Antibody variants against the flagellar protein FlgN

A proline at the start of a helix sits in the middle of this site on the flagellar protein FlgN, with a pair of alanines and an arginine just before it and acidic side chains farther along the helix. The binder is an antibody Fv. All structures and outcomes here come from a structure prediction model, not from measurement, and real binding may differ.

Target sequence: MAELERVLGAMNQINDRMLIAVRMVGEERNRQILTLRHDFATETGNLIGLLPGEKRLAARPQVFTEFQDRLAVIRRMLASHQSKWTIDDINRRRSEYLDSTRAVHGSIAEYLSWARKALRVH

Starting Fv: VH: QVQLVQSGAEVKKPGASVKVSCKASGYTFTNHWIHWVRQAPGQGLEWMGYILPGSGYTKYAQNFQDRVTMTRDTSISTAYMELSRLRSDDTAVYYCARFAFYSISSGGKSYWGQGTTVTVSS VL: DIVMSQSPSSLSASVGDRVTITCKSSQSLYLEVFERNALAWYQQKPGKSPKLLIYWASRRGSGVPDRFSGSGSGTDFTLTISSLQPEDFATYYCQQSYDAFTFGQGTKLEIK

Co-folded model of the target and the binder:
């Protein structure tokens, strides 16, 4: 219960920090992007590991299944985005990267908002 | 391929208990709810309850709350339904089922065991 | 528990006819978080286990022919068979999954 809400909150904070970090320049931006990508992947792994044992979700099969399905969509979007946007590619096509980042991380924010609301509706 | 295989037919006297087994194969047993549904001769379908094998979480229909117990043994991928204080009107075919229609991406299927006939007679 | 009432209890129709079966619930099945209704339809032939036709009120299950469609929201739902085929002789059940998974009493469809 508390751990699931902590993980979702951490993912939301990391997502917000990514949108700030990508506007920076130089090696500090590169360091921040790589760190935030790693931290988000870690918390996503924690989320996936927590879901099977969550009794509130076991009581609501539609909520549990939708939670997992939407997460799968976001994971595919993020993986595609990160595969396309290495640090070198970001440096060469900064404006295109910022547009892509806004779209992907906007969708992640919508998912996290939905997920937190879904856990509160009984 | 998903398969649910149930234990054989049972004949019981009023007041006894019956325990029906449902062995699952072809999917990850712990991740999917198992439902129990019965059908009396010439009658409609009656939902009895479900279990999520990974957590052991159960939910029972109100009419069966006092008499039904659903359990599982994850080491042999088998779910159980026990109905106590049997009456003649408990004579029915008892099904286990897995529903794959909780979300759009699940493909919209249901998987059913072959049914177990329980006859309760004096 | 949520009570599901089907109508009619039985009907007869000819091959090619358009058939409608209704299902009413004792309370709304609309799940606001999903913007969807937690309602399914099943077909059951004698001696066989049920087969899923429709889920989320209007989505066809895997391998279900286009002639089957579902509609409705809230408390009132309809299954439609647009052009009845000989193999559609069966009993049809609605099922709510809003709270628990209760079935309607069934509608027996006989082909003339």
């Amino acid at each position: 219960m508390a751990e699931l809400e902590r993980v979702l909150g951490a993912m939301n904070q990391i997502n917000d920090r990514m949108l700030i970090a990508v506007r920076m320049v130089g090696e500090e931006r590169n360091r921040q992007i790589l760190t935030l990508r790693h931290d988000f992947a870690t918390e996503t792994g924690n989320l996936i590991g927590l879901l099977p044992g969550e009794k509130r979700l076991a009581a609501r099969p539609q909520v549990f299944t939708e939670f997992q399905d939407r997460l799968a969509v976001i994971r595919r979007m993020l993986a595609s985005h990160q595969s396309k946007w290495t640090i070198d590619d970001i440096n060469r096509r900064r404006s295109e990267y910022l547009d892509s980042t806004r779209a992907v991380h906007g969708s992640i924010a919508e998912y996290l908002s939905w997920a937190r609301k879904a856990l509160r509706v009984h | 391929q998903v398969q649910l295989v149930q234990s054989g037919a049972e004949v019981k006297k009023p007041g006894a208990s019956v325990k029906v087994s449902c062995k699952a194969s072809g999917y990850t047993f712990t991740n999917h709810w198992i439902h129990w549904v019965r059908q009396a001769p010439g009658q409609g379908l009656e939902w009895m309850g479900y279990i999520l094998p990974g957590s052991g979480y159960t939910k029972y229909a109100q009419n069966f709350q006092d008499r039904v117990t659903m359990t599982r043994d994850t080491s042999i991928s088998t779910a159980y339904m026990e109905l106590s204080r049997l009456r003649s009107d408990d004579t029915a075919v008892y099904y286990c089922a897995r529903f794959a229609f909780y979300s759009i991406s699940s493909g919209g299927k249901s998987y059913w065991g072959q049914g177990t006939t329980v006859t309760v007679s004096s | 528990d949520i009570v599901m009432s089907q109508s009619p209890s039985s009907l007869s129709a000819s091959v090619g006819d358009r058939v409608t079966i209704t299902c009413k619930s004792s309370q709304s099945l609309y799940l606001e978080v999903f913007e969807r209704n937690a309602l399914a339809w099943y077909q059951q032939k004698p001696g066989k286990s049920p087969k899923l036709l429709i889920y989320w009120a209007s989505r066809r299950g895997s391998g279900v022919p286009d002639r089957f469609s579902g509609s409705g929201s809230g408390t009132d739902f309809t299954l439609t068979i647009s052009s009845l085929q000989p193999e559609d002789f069966a009993t049809y059940y609605c099922q709510q999954s809003y709270d628990a998974f209760t079935f309607g009493q069934g509608t027996k469809l006989e082909i003339k």

H: and L: mark the antibody's heavy and light chains, and residues without a prefix, such as that proline, Pro61, belong to FlgN. Numbering is sequential along each chain and follows no antibody scheme. Each round is compared with the current lead, initially the starting Fv.

Round 1. H:Trp33His replaces a CDR-H1 tryptophan that hydrogen bonds to the backbone of Ala58 and rests against Ala58, Pro61 and Phe64. The replacement is predicted to stabilize the complex greatly, and it becomes the current lead. Histidine keeps all those contacts, while new hydrogen bonds join the H:Asn31 backbone to Gln68 and H:Ser55 to the Pro52 backbone. Its smaller ring still offers an NH donor and probably lets the neighboring loops settle closer to the target.

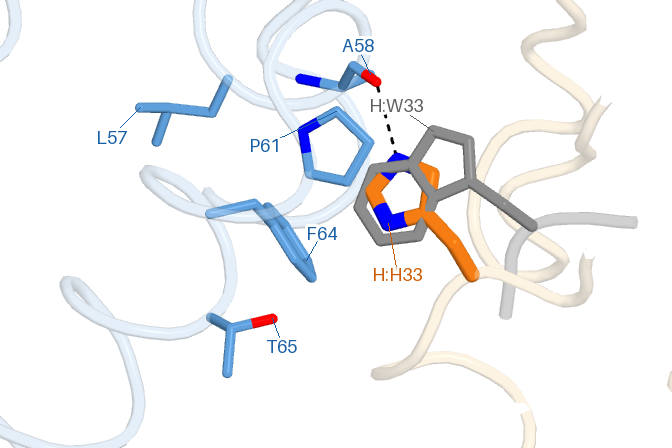
H:Trp33His beside Ala58, Pro61 and Phe64, with the old side chain in gray, the new one in orange and target residues in blue. These views use one predicted model apiece and draw its polar contacts as dashes; some don't hold up in repeat predictions, and the text doesn't count them.

Round 2. In CDR-L1, L:Phe34Asp puts a carboxylate in place of a ring lying against Gln62, Val63 and Glu66. This is predicted to weaken binding, so phenylalanine stays. The aspartate loses that packing and sits close to the negatively charged Glu66. Charge repulsion and the loss of nonpolar surface probably both contribute.

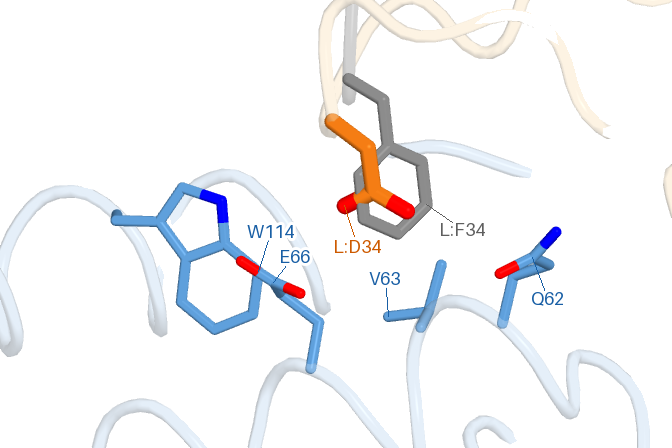
L:Phe34Asp with Gln62, Val63, Glu66 and Trp114 of the target.

Round 3. H:Tyr102Asn and L:Ser97Tyr come together. The CDR-H3 tyrosine leans on Gln62, which the CDR-L3 serine only grazes in the current lead. The pair is predicted to be neutral and is not kept. H:Asn102 contacts and hydrogen bonds to Asp69, the L:Tyr97 backbone bonds to Gln62, and H:Ile104 reaches Arg70. However, H:Ser103 loses its own bond to Asp69, so the gains and losses may cancel.

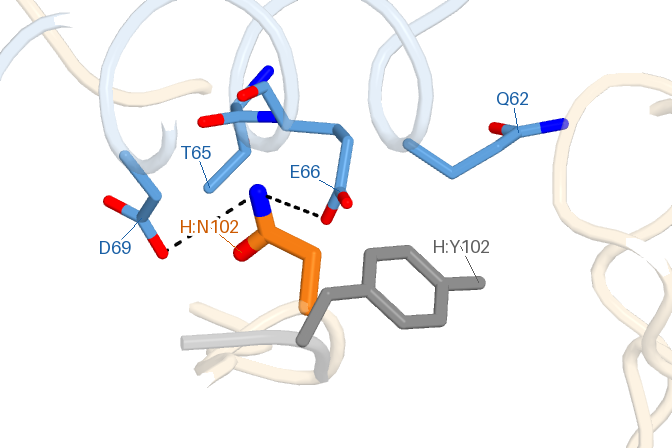
H:Tyr102Asn near Gln62, Thr65, Glu66 and Asp69.

Round 4. H:Tyr50Leu and H:Tyr102Ser replace two tyrosines. The first, in CDR-H2, touches Pro61 and hydrogen bonds to the Ala59 backbone, and the second lies against Gln62. The variant ranks better, and both replacements are carried forward. H:Leu50 preserves the proline contact while H:Lys59 takes over the bond to Ala59. H:Ser102 bonds to Asp69 in place of H:Ser103, H:Phe101 meets Gln62 and H:Ser55 settles against Pro52, although the H:Asn31 bond to Gln68 disappears. Less bulk may let the neighbors fit more closely, but neither replacement can be credited alone.

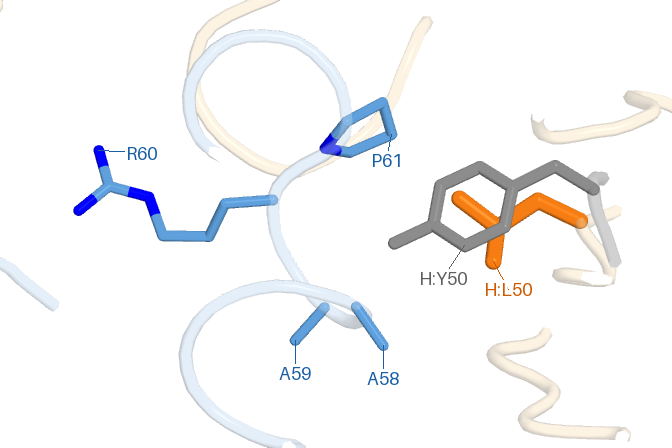
H:Tyr50Leu next to the target stretch from Ala58 to Pro61.

Round 5. L:Val33Ile enlarges a CDR-L1 valine that touches Trp114, Lys117, Ala118 and Val121 and whose backbone hydrogen bonds to Trp114. It ranks about the same, leaving the current lead in place. Of those contacts, isoleucine retains only the one with Ala118. The contacts do not explain why this loss costs so little.

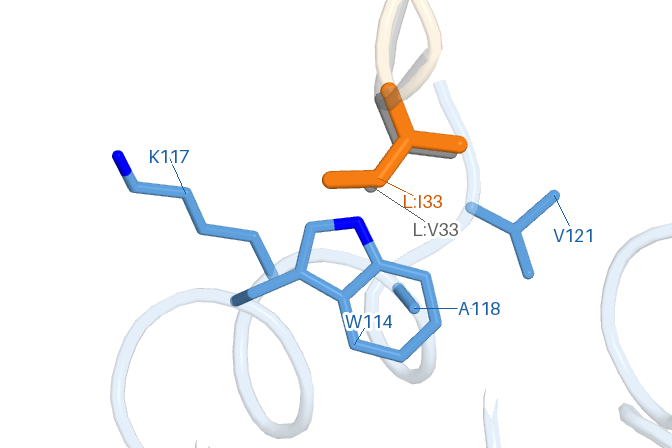
L:Val33Ile facing Trp114, Lys117, Ala118 and Val121.

Round 6. H:His33Phe exchanges the histidine that bonds to the Ala58 backbone and nestles against Ala58, Pro61 and Phe64. The replacement is computed to be strongly unfavorable and is dropped. Phenylalanine touches the same residues, but its ring cannot make the hydrogen bond, and H:Leu52 loses contact with Pro52 and Ala58. Covering a backbone carbonyl without giving it a partner is generally costly, which may be the problem here.

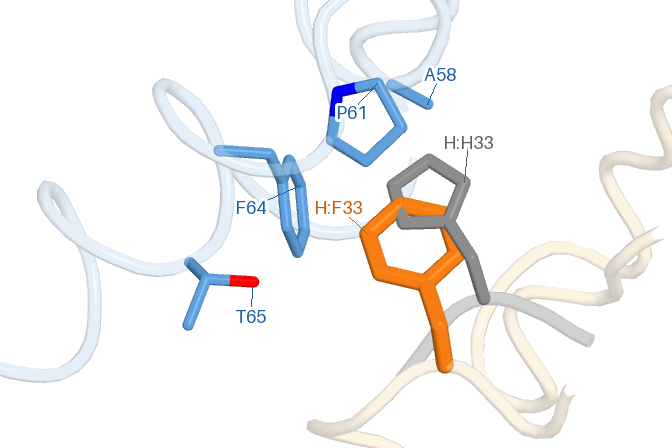
H:His33Phe among Ala58, Pro61, Phe64 and Thr65.

Round 7. L:Tyr98Met alters a CDR-L3 tyrosine that just brushes the target's loop residue Arg60. The effect is predicted to be neutral, and tyrosine is retained. Methionine finds no consistent contact with FlgN, so this side chain probably contributes little to the interface in either form.

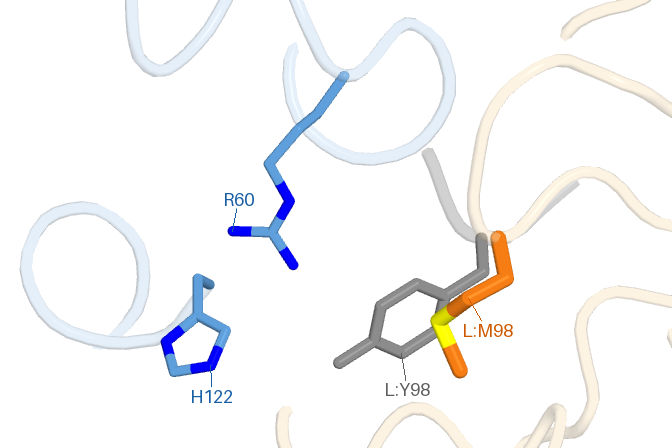
L:Tyr98Met shown with Arg60 and His122.

Round 8. H:Ser55Ile changes the CDR-H2 serine that sits against Pro52 and hydrogen bonds to its backbone. It is predicted to destabilize the complex and is set aside. Isoleucine touches Gly53 instead. H:Leu52 parts from Pro52 and H:Tyr57 from Lys55, although L:Phe101 gains a contact with Gln62. The small hydroxyl probably pins this loop to the target in a way that a branched hydrocarbon cannot.

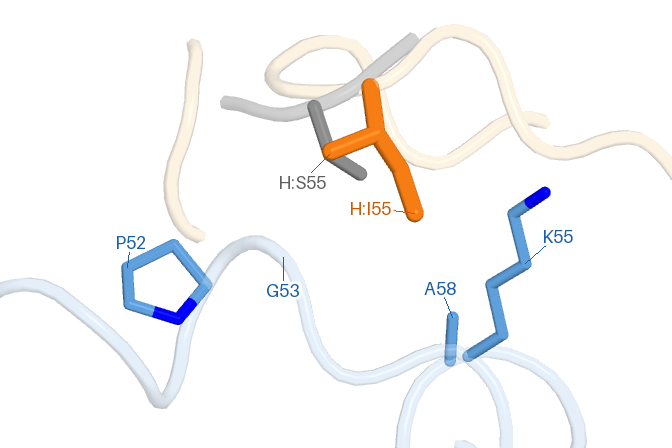
H:Ser55Ile alongside Pro52, Gly53, Lys55 and Ala58.

Round 9. In CDR-H1, H:Asn31Leu replaces an asparagine with only glancing contacts to Phe64 and Gln68. The variant ranks level with the current lead, which stands. Leucine hydrogen bonds to Gln68 through its backbone, as asparagine does in round 1. That bond needs no particular side chain, which may explain the tolerance.

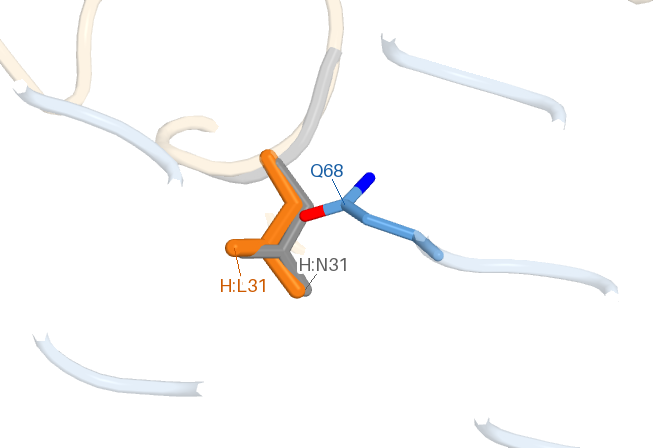
H:Asn31Leu and the target's Gln68.

Round 10. H:Tyr57Asn swaps out a CDR-H2 ring that spans Lys55, Ala58 and Ala59. This is predicted to be deleterious, so tyrosine remains. Asparagine reaches only Ala58. The H:Lys59 bond to Ala59 and the L:Phe34 contact with Gln62 also go, while H:His35 picks up Pro61. The broad ring probably covers this helical surface better than a short amide can.

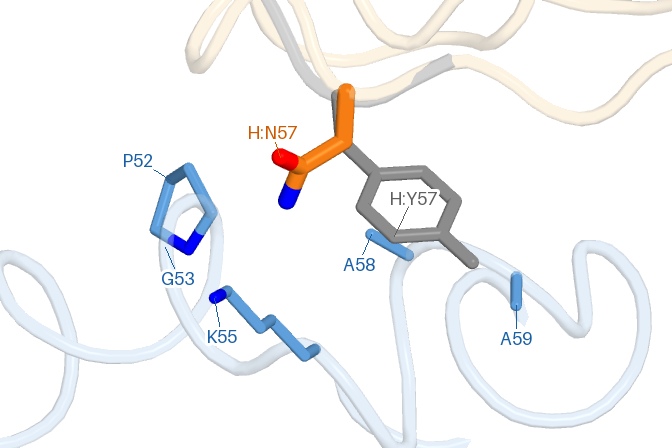
H:Tyr57Asn with the surface around Lys55, Ala58 and Ala59.

Round 11. H:Ser102Gly and H:Ser103Gly replace adjacent CDR-H3 serines. The first hydrogen bonds to Asp69, and the second bonds to Glu66 through both side chain and backbone. The pair ranks worse and is not kept. H:Gly103 preserves the backbone bond, but H:Gly102 merely skims Thr65, Glu66 and Asp69. H:Ile104 loses Asp69 and Arg70, and H:Lys59 loses its bond to Ala59. Missing hydroxyls and a more flexible loop are both plausible causes, and the share of each replacement is unknown.

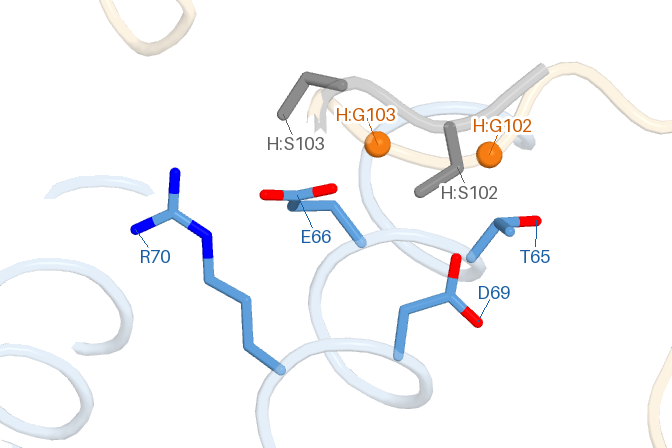
H:Ser102Gly and H:Ser103Gly opposite Thr65, Glu66, Asp69 and Arg70.

Round 12. H:His33Ile puts a branched aliphatic side chain where histidine bonds to the Ala58 backbone and contacts Ala58, Pro61 and Phe64. It is predicted to weaken binding sharply, and histidine stays. Isoleucine keeps Pro61 and Phe64 but loses Ala58 altogether. The H:Lys59 bond to Ala59 goes too, as does the packing of H:Ser55 against Pro52 and H:Ile104 against Asp69. New contacts from H:Ser102 to Asp69 and H:Ser103 to Arg70 evidently do not compensate. As with phenylalanine, the missing donor is a likely cause.

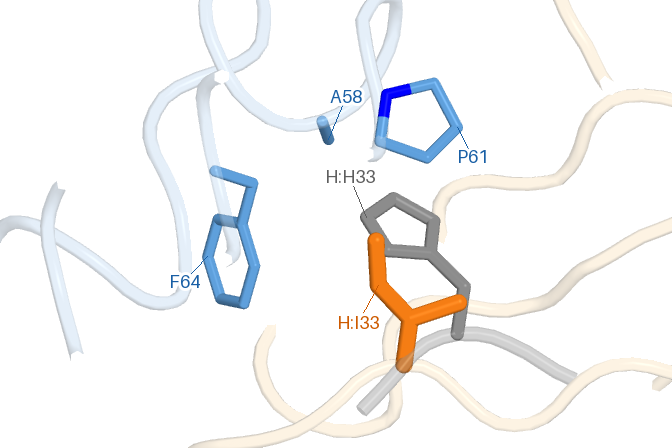
H:His33Ile in front of Ala58, Pro61 and Phe64.

Round 13. H:Ile104Val shortens a CDR-H3 side chain lying against Asp69 and Arg70. The replacement is computed to be neutral and is not adopted. Valine touches Asp69 and Val73, and the H:Asn31 backbone regains its bond to Gln68. This looks like an even trade between neighboring patches of the helix.

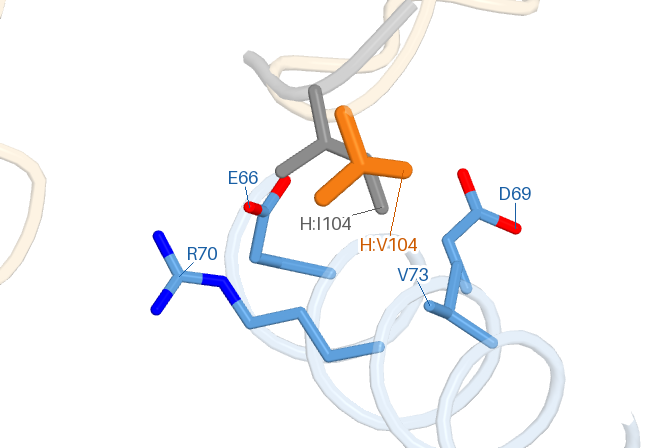
H:Ile104Val near Glu66, Asp69, Arg70 and Val73.

Round 14. H:Ile104Leu moves the branch point of the same side chain, again starting from contacts with Asp69 and Arg70. The ranking is essentially unchanged, so isoleucine remains. Leucine meets the same residues, suggesting that this spot does not demand an exact shape.

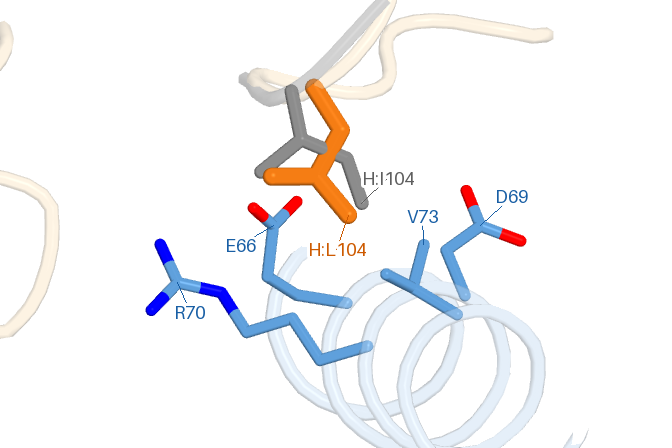
H:Ile104Leu with Glu66, Asp69, Arg70 and Val73 around it.

Round 15. L:Val33Ile and L:Phe34Leu are combined in CDR-L1. The valine contacts Trp114, Lys117, Ala118 and Val121, with a backbone bond to Trp114, while the phenylalanine touches Gln62, Val63, Glu66 and Trp114. Together they are predicted to strengthen binding, and the variant becomes the current lead. L:Ile33 keeps all the valine's contacts except Val121, and L:Leu34 keeps all the ring's except Trp114. L:Leu31 now reaches Gln62, while H:Ile104 leaves Arg70. Since L:Val33Ile alone is neutral in round 5, the gain probably comes from the leucine or from the pairing, with the smaller residue perhaps making room for its enlarged neighbor.

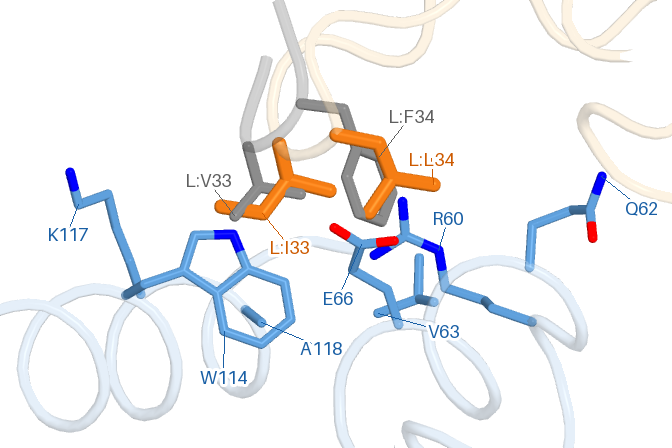
L:Val33Ile and L:Phe34Leu with Gln62, Val63, Glu66, Trp114, Lys117 and Ala118.

Round 16. H:Leu50Met replaces the leucine resting on Pro61 with a longer, unbranched side chain. It is predicted to be neutral, and leucine is kept. Methionine touches Ala59 as well as Pro61, but the H:Lys59 bond to Ala59 and the L:Leu31 contact with Gln62 are lost, plausibly offsetting the added packing.

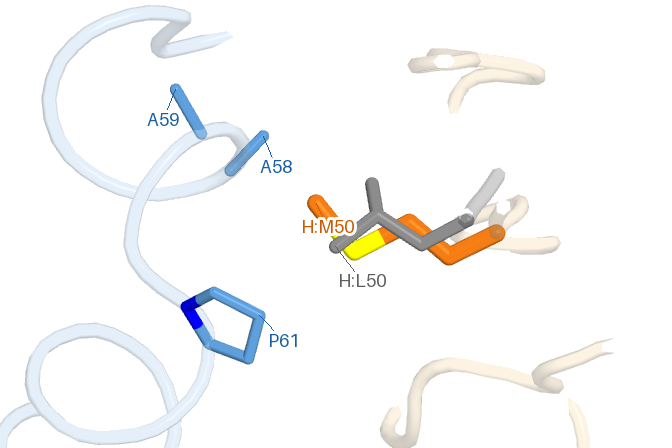
H:Leu50Met beside Ala58, Ala59 and Pro61.

Round 17. H:Ile104Tyr introduces an aromatic ring where isoleucine now contacts Asp69 and Val73. The variant ranks about the same and is not carried forward. Tyrosine keeps those contacts and adds Arg70. As valine and leucine also make little difference, the position probably accepts a range of sizes without rewarding extra surface.

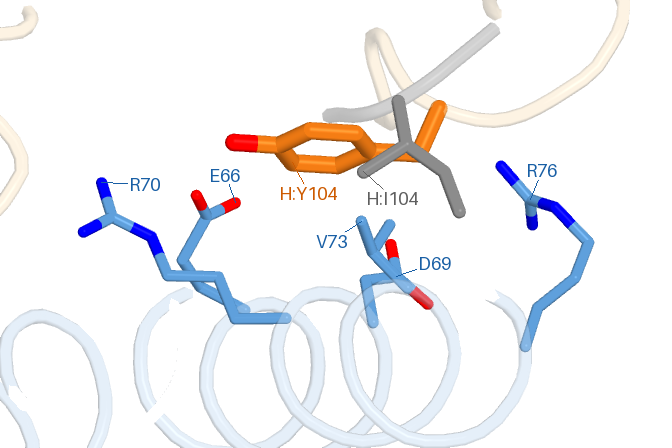
H:Ile104Tyr along the helix bearing Asp69, Arg70, Val73 and Arg76.

The best design overall is the lead from round 15, which carries H:Trp33His, H:Tyr50Leu, H:Tyr102Ser, L:Val33Ile and L:Phe34Leu. It ranks far better than the starting Fv, and its interface is predicted with confidence.

Final Fv: VH: QVQLVQSGAEVKKPGASVKVSCKASGYTFTNHHIHWVRQAPGQGLEWMGLILPGSGYTKYAQNFQDRVTMTRDTSISTAYMELSRLRSDDTAVYYCARFAFSSISSGGKSYWGQGTTVTVSS VL: DIVMSQSPSSLSASVGDRVTITCKSSQSLYLEILERNALAWYQQKPGKSPKLLIYWASRRGSGVPDRFSGSGSGTDFTLTISSLQPEDFATYYCQQSYDAFTFGQGTKLEIK

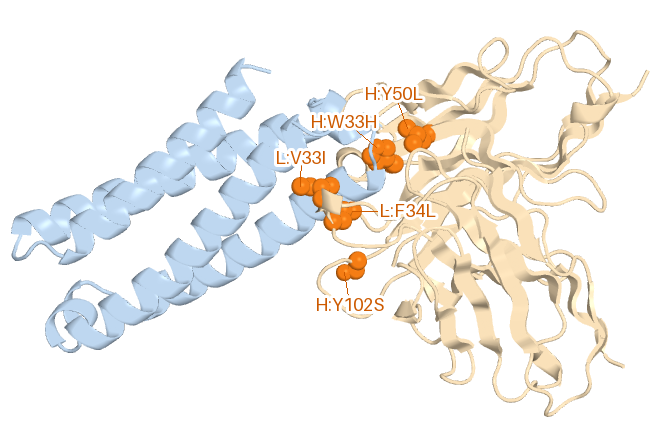
The whole final complex, with FlgN in pale blue, the Fv in pale orange and the side chains that differ from the start as orange spheres.

The predictions favor, above all, a binder that covers Ala58, Pro61 and Phe64 while hydrogen bonding to the nearby target backbone. Position H:33 is the most sensitive of those varied and prefers histidine, a compact ring with a donor, to the bulkier tryptophan or the nonpolar phenylalanine and isoleucine. Around it, the favored arrangement has a small hydroxyl at H:55 for the Pro52 backbone, an aromatic ring at H:57 across Lys55, Ala58 and Ala59, and leucine or methionine at H:50 against Pro61.

Farther along the site, the predictions favor serines over a pair of glycines at H:102 and H:103, facing Glu66 and Asp69, although only H:Ser103 holds those hydrogen bonds in the final model. On the light chain they favor isoleucine at L:33 against Trp114, Lys117 and Ala118, paired with leucine at L:34 against Gln62, Val63 and Glu66. Positions H:31, H:104 and L:98 tolerate the replacements tried without benefiting from them. The changes computed to be unfavorable, and so worth avoiding, are placing a negative charge beside Glu66, trading the H:57 ring for a short polar side chain, and stripping the hydrogen bonding groups from H:33, H:55 or the CDR-H3 serine pair.